Minibinder design against a Rathayibacter PqqD family peptide modification chaperone

Target sequence, possibly a single domain of the protein: MWQYSGDVAFVESAESVYCLSLIDPQGRVVLLEGSGAEIWRALPERSTEDVIARMESIVGTDVHGLQNAVSVFVEHLHALGFIVEV

Starting binder: NKEGKEIDLNKVFINKELKKQFEKLKEKLSKVKSKEEKKKIAEEYLHKIALIYDYLEAKEEAEKEGIEDEEEIILEFVYAEKISYKEFKEILEN

Predicted starting complex, target first:
Amino acid sequence: MWQYSGDVAFVESAESVYCLSLIDPQGRVVLLEGSGAEIWRALPERSTEDVIARMESIVGTDVHGLQNAVSVFVEHLHALGFIVEV
Amino acid sequence: NKEGKEIDLNKVFINKELKKQFEKLKEKLSKVKSKEEKKKIAEEYLHKIALIYDYLEAKEEAEKEGIEDEEEIILEFVYAEKISYKEFKEILEN
Repeated sequence: MWQYSGDVAFVESAESVYCLSLIDPQGRVVLLEGSGAEIWRALPERSTEDVIARMESIVGTDVHGLQNAVSVFVEHLHALGFIVEV
Repeated sequence: NKEGKEIDLNKVFINKELKKQFEKLKEKLSKVKSKEEKKKIAEEYLHKIALIYDYLEAKEEAEKEGIEDEEEIILEFVYAEKISYKEFKEILEN
């Protein structure tokens, strides 16, 4: 089950999400757009499987590679320190 | 379906104030202990980044349409965003 990190700050603007880790010494700002922003909004209190199911309800179950694409993206957000598994 | 991308903050801070803006953020964060207060400070910083980034996208679109007068682009942008010209110029100048 995922939660936003205690060290992430983010804002929404024009339906996109701008993210910053408070502990990133480089101060990198990451922009999440489209399905990336939808995945971000879906993450709190969900497993990766639950996020996949929500994305399937939005874009359809006939999108090949959606499960892997969602999983890779979630793992990337975790590696950036934006989300934590609880 | 677009993936997350790192924003090039050098483009966002046109006059190369990137190091100055990040150092200001770090200084403000060091003065507070609460993560909630740190997040609010970071959100103010992110709002500025988002506004500048949205402007640069609008400018690029205007230039593709042949509009080259930056003051005209700024005026249309602030009107559309419902912000004051003075406030936006201060954000651009940091």

The site centered on the target's strands. The binder's first strand and the loop after it paired with target V29 and L31, while its third helix lay across target A9, F10, V11, Y18 and L20. All structures and binding effects described here were calculated, not measured. Each variant was made from the template, the best design up to that point, and compared with it. Replacements always refer to the binder.

Variant 1. G to M at position 4 gave a better predicted binder and became the template. Glycine, in the first strand, had only grazed the target, whereas methionine packed against target V30, L32, F73, H76 and L77. Its flexible, nonpolar side chain probably filled a largely hydrophobic patch that glycine left uncovered.

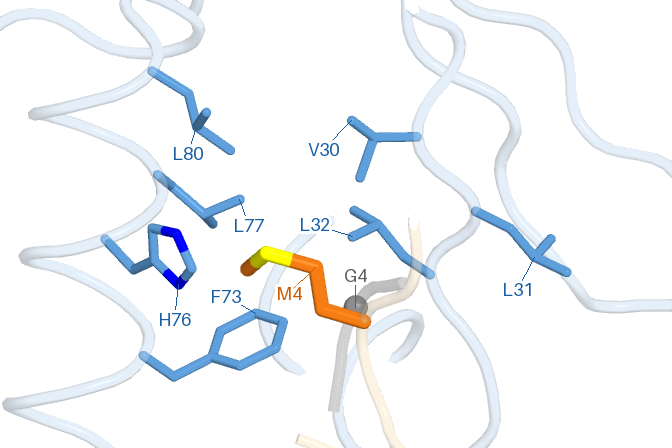
G to M at position 4 beside target V30, L31, L32, F73, H76, L77 and L80, with the old residue gray, the new one orange and the target blue. These views use one predicted model apiece and draw its polar contacts as dashes; the text follows the consensus of the predictions, so the two can differ.

Variant 2. A to V at position 50 with D to A at position 54 was disfavored by the calculation. Both lay in the third helix. Valine still packed on target Y18, but A54 gave up aspartate's hydrogen bonds to target S13 and Y18. That loss was a plausible cause, though valine's bulk could also have contributed.

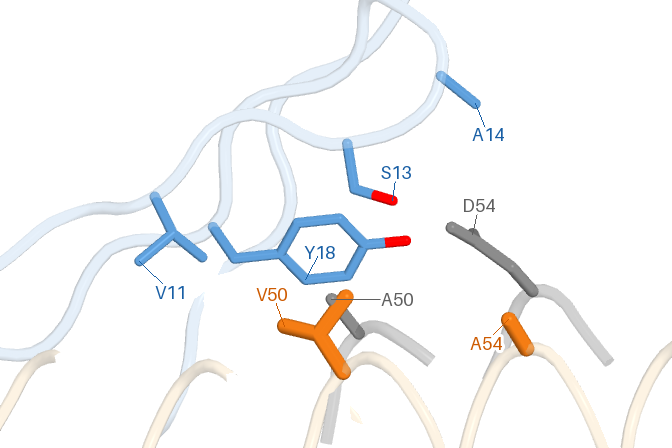
A to V at position 50 and D to A at position 54, with target V11, S13, A14 and Y18.

Variant 3. E to V at position 3 was predicted to be tolerated, with no gain. This loop residue kept its backbone hydrogen bond to target E33 and traded a hydrogen bond to target S35 for packing on target F73. The two effects may have canceled.

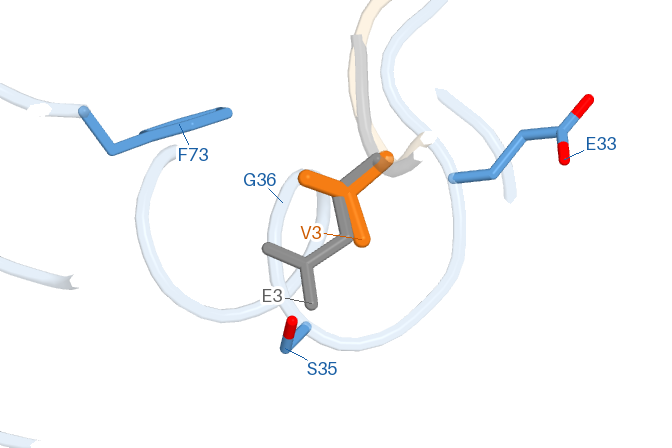
E to V at position 3, with target E33, S35, G36 and F73.

Variant 4. E to Q at position 3 with E to D at position 43 left predicted binding about the same. Glutamine kept the bonds to target E33 and S35 and added packing on target F73. In the third helix, the shorter aspartate largely withdrew from target V11, possibly offsetting any benefit.

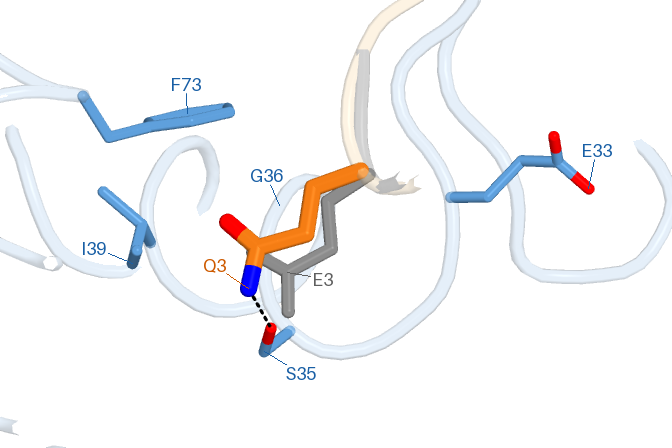
E to Q at position 3, with target E33, S35, G36, I39 and F73.

Variant 5. E to P at position 3 with D to Q at position 54 was favored by the calculation, and both were carried forward. Proline lost the bond to target S35, kept the backbone bond to target E33 and packed on target F73. The longer Q54 retained the hydrogen bonds to target S13 and Y18 and also reached the S13 backbone. Packing on F73 had brought no net gain before, so proline's rigidity or glutamine's reach may have mattered more, but neither replacement was tested alone.

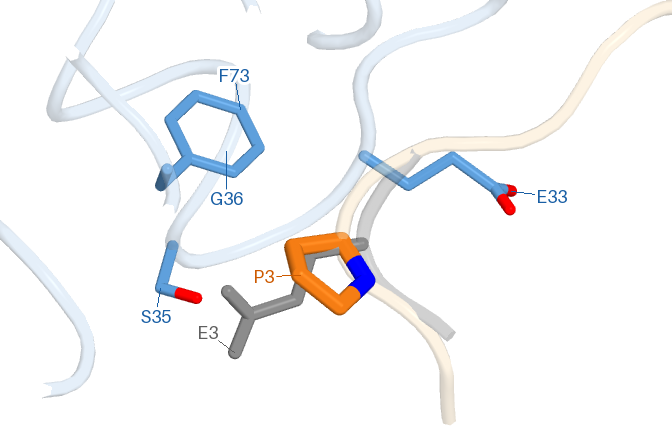
E to P at position 3, with target E33, S35, G36 and F73.

Variant 6. N to S at position 1 made no clear difference to the prediction. In the template, this terminal asparagine only brushed target E33, so little was lost when serine made no lasting contact.

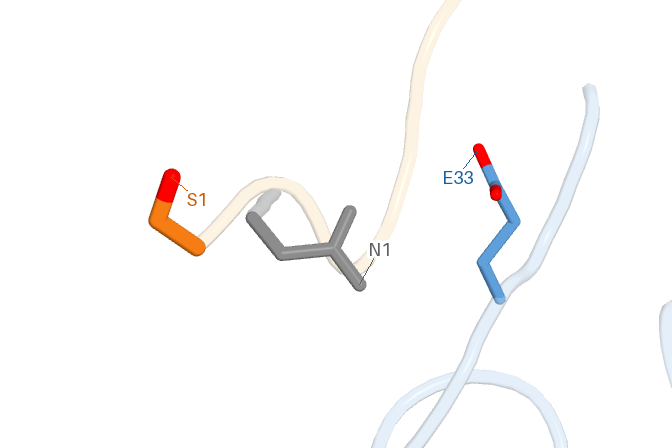
N to S at position 1, with target E33.

Variant 7. K to R at position 48 with E to L at position 68 was predicted to be neutral. Neither the third-helix position 48 nor the loop position 68 engaged the target, before or after. Some packing on target G6 and Y18 disappeared elsewhere without evident cost.

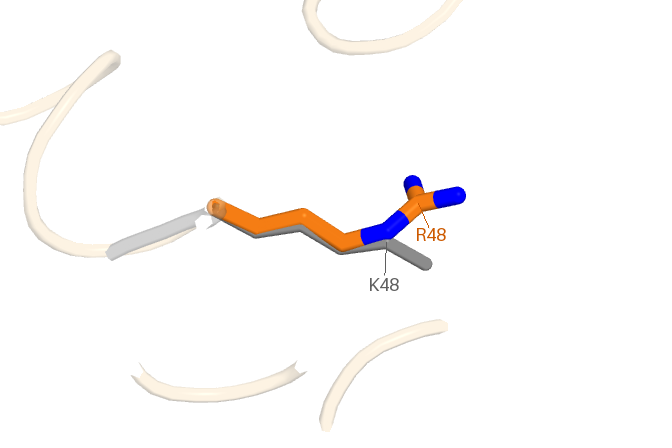
K to R at position 48, with no target residue close enough to be drawn.

Variant 8. E to K at position 44 with L to N at position 51 was neither favored nor disfavored. Both third-helix positions had been clear of the target, and only N51 came to skim target S13. Elsewhere, binder E6 gained a salt bridge to target R28, while binder L9 lost its packing on target V29 and binder Y53 on target Y18.

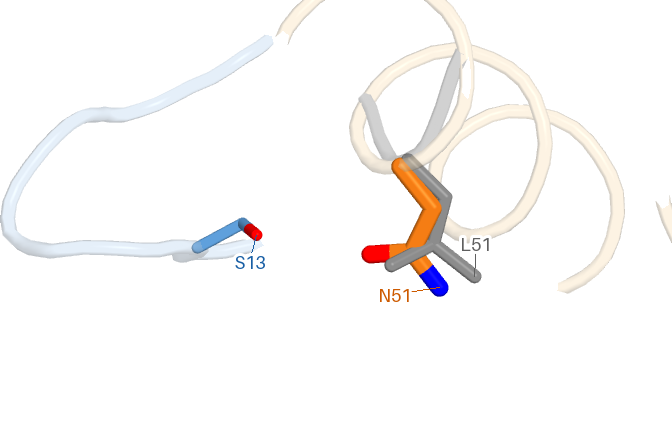
L to N at position 51, with target S13.

Variant 9. F to V at position 22 with E to P at position 43 produced a poorer predicted binder. V22, in the second helix, scarcely reached target G27, where phenylalanine had packed, and P43 loosened the contact with target V11. Binder I7 and L9 also lost packing on target L31 and V29, respectively. Proline may have strained the third helix, but the replacements were not separated.

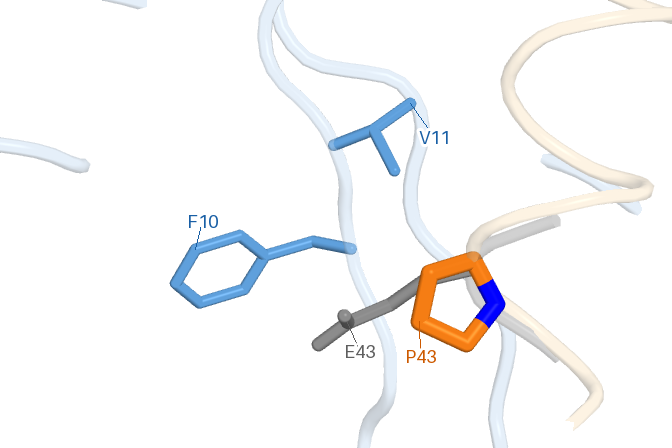
E to P at position 43, with target F10 and V11.

Variant 10. A to N at position 80 was tolerated in the calculation, without benefit. The position lay in the fourth helix, and neither side chain had a steady contact with the target.

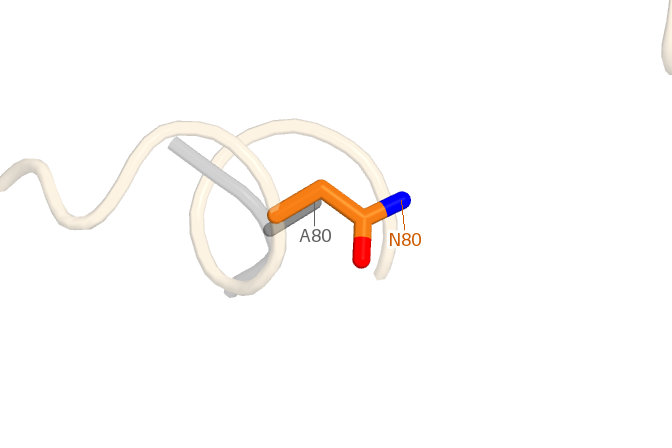
A to N at position 80, with no target residue close enough to be drawn.

Variant 11. N to S at position 1 with N to A at position 15 was predicted to be advantageous, and the pair entered the template. This time serine formed a hydrogen bond to target E33, while loop position 15 stayed clear of the target. Serine alone had been neutral in variant 6, so the gain apparently required A15, acting by itself or with S1. The contacts did not show how.

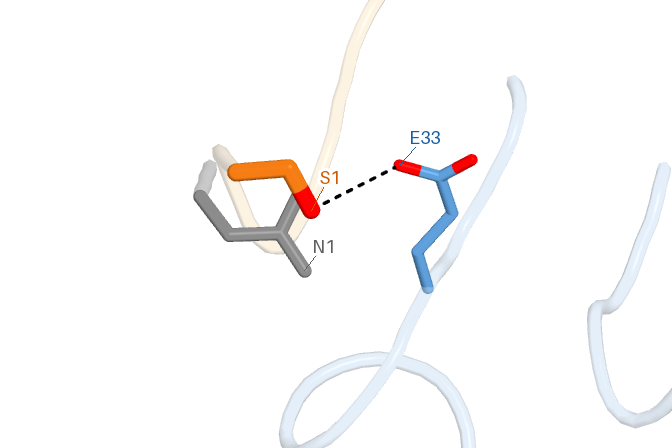
N to S at position 1, with target E33.

Variant 12. F to Y at position 22 yielded an equivalent predicted binder. Packing on target G27 gave way to a hydrogen bond to the backbone of target Q26, apparently an even exchange for adding a hydroxyl to the ring.

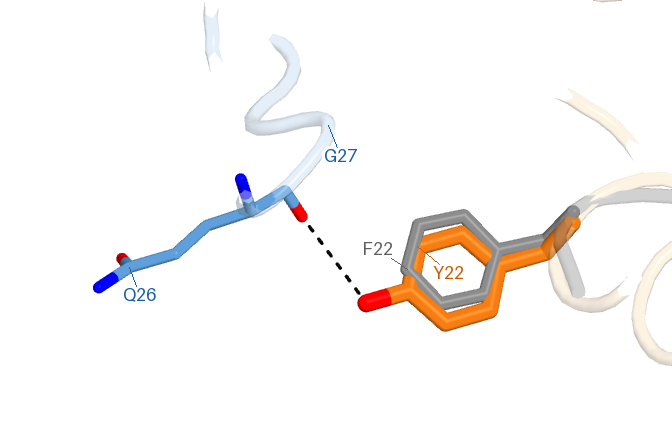
F to Y at position 22, with target Q26 and G27.

Variant 13. E to L at position 68 with E to R at position 76 had no appreciable predicted effect. These loop and fourth-helix positions stayed out of the interface, which probably explained why changing their charge mattered little.

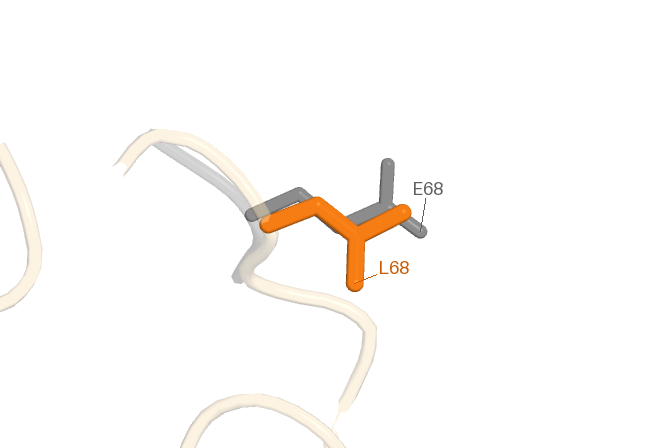
E to L at position 68, with no target residue close enough to be drawn.

Variant 14. E to N at position 63 was predicted to be damaging, although neither residue engaged the target. Binder Y53 lost its packing on target Y18, but that had been tolerated in variants 7 and 8, so the contacts did not explain the result. Asparagine, a poor helix former, may have unsettled the third helix.

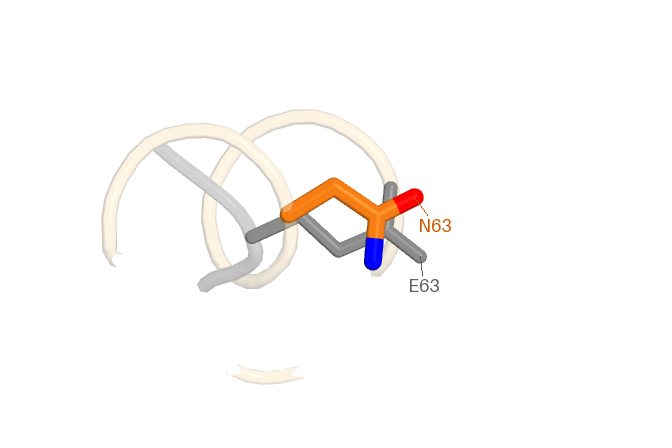
E to N at position 63, with no target residue close enough to be drawn.

Variant 15. The calculation disfavored A to V at position 42 with A to G at position 50. In the third helix, V42 gained packing on target A9, L20 and L22, but G50 lost most of its contact with target Y18. Binder M4, L9 and F22 also lost packing. Glycine may have left a gap and loosened the helix, or valine may have shifted the binder.

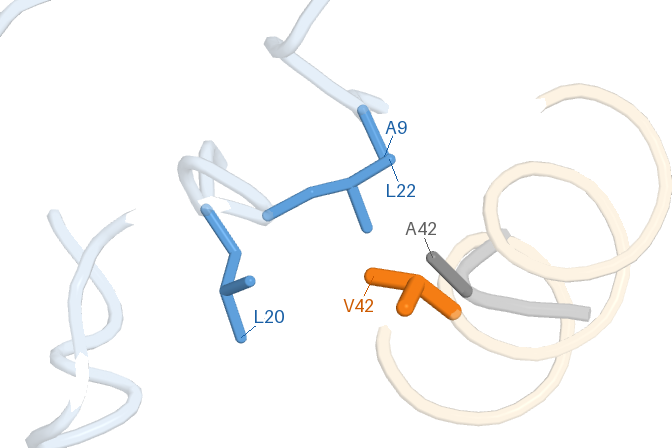
A to V at position 42, with target A9, L20 and L22.

Variant 16. I to M at position 7 with L to I at position 25 was a poorer predicted binder. M7 preserved isoleucine's packing on target Y18, V29 and L31 and its backbone bond to V29, while I25, in the second helix, gained packing on target L20. However, binder L9 lost target V29, binder F22 lost target G27, and binder Q54 lost its bond to the target S13 backbone. The new shapes perhaps disturbed the surrounding fit.

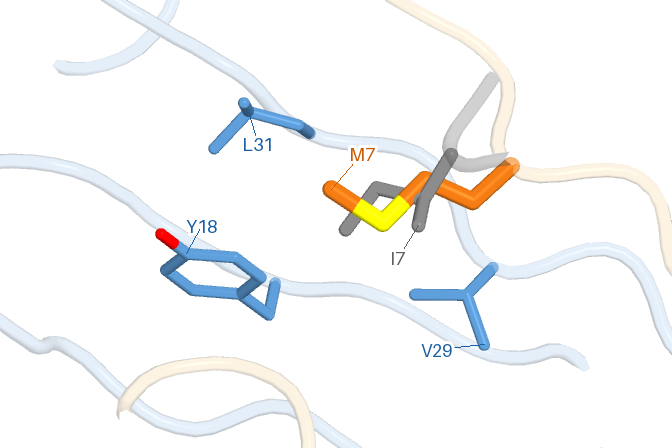
I to M at position 7, with target Y18, V29 and L31.

Variant 17. F to M at position 22 with E to S at position 43 was predicted to be damaging. Methionine made no lasting contact where the ring had rested on target G27, and the short serine only grazed target F10 and V11. Reduced V11 contact had been tolerated in variant 4, which pointed to the missing ring without proving it responsible.

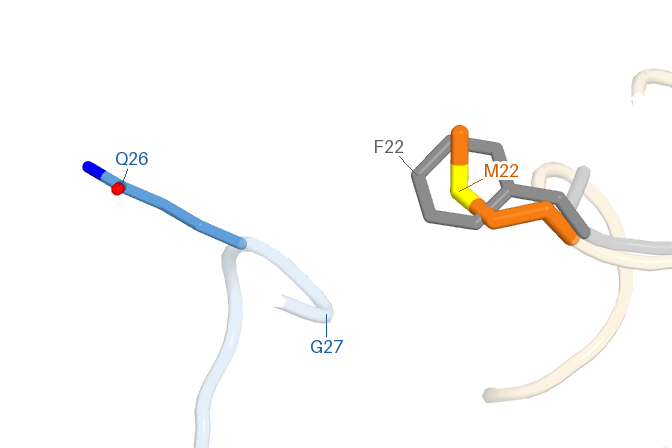
F to M at position 22, with target Q26 and G27.

Variant 18. Y to F at position 53 was disfavored by the calculation. This third-helix ring still packed on target Y18 and L31, but binder L9 lost target V29 and binder Q54 lost its bond to the target S13 backbone. The hydroxyl had shown no hydrogen bond to the target, so it may have helped position its neighbors.

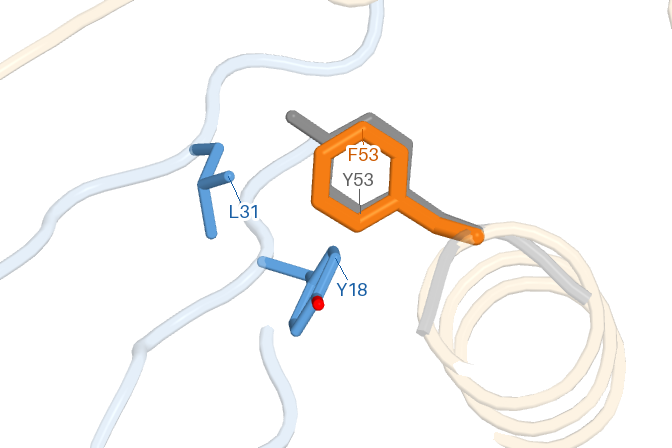
Y to F at position 53, with target Y18 and L31.

The best design was variant 11, which carried S1, P3, M4, A15 and Q54. It was a far better predicted binder than the starting design, and its interface was modelled with confidence.

Final binder: SKPMKEIDLNKVFIAKELKKQFEKLKEKLSKVKSKEEKKKIAEEYLHKIALIYQYLEAKEEAEKEGIEDEEEIILEFVYAEKISYKEFKEILEN

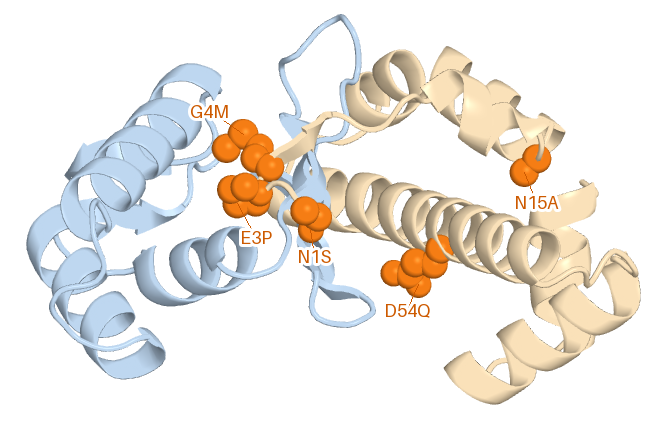
The whole final complex, with the target pale blue, the binder pale orange and the side chains that differ from the start as orange spheres.

The predictions favored a binder whose positions 3, 5 and 7 made backbone hydrogen bonds to target E33, L31 and V29. The clearest single gain came from methionine at position 4, covering target V30, L32, F73, H76, L77 and L80. Hydrophobic binder residues I7, Y45, L46, A50 and Y53 covered the target's strands around Y18 and L20, with L46 packing most broadly, though it was never varied. Position 54 appeared to need a polar side chain able to bond to target S13 and Y18, and position 22 an aromatic ring near target Q26 and G27. P3 with Q54, and S1 with A15, were supported only as pairs.

The calculations argued against removing the Y53 hydroxyl or placing asparagine at position 63. Less directly, since these came in pairs, they argued against valine or glycine at position 50, alanine at 54, nonaromatic residues at 22, proline or serine at 43, valine at 42, and methionine at 7 with isoleucine at 25. Added packing at one position was no predicted advantage when the surrounding fit loosened.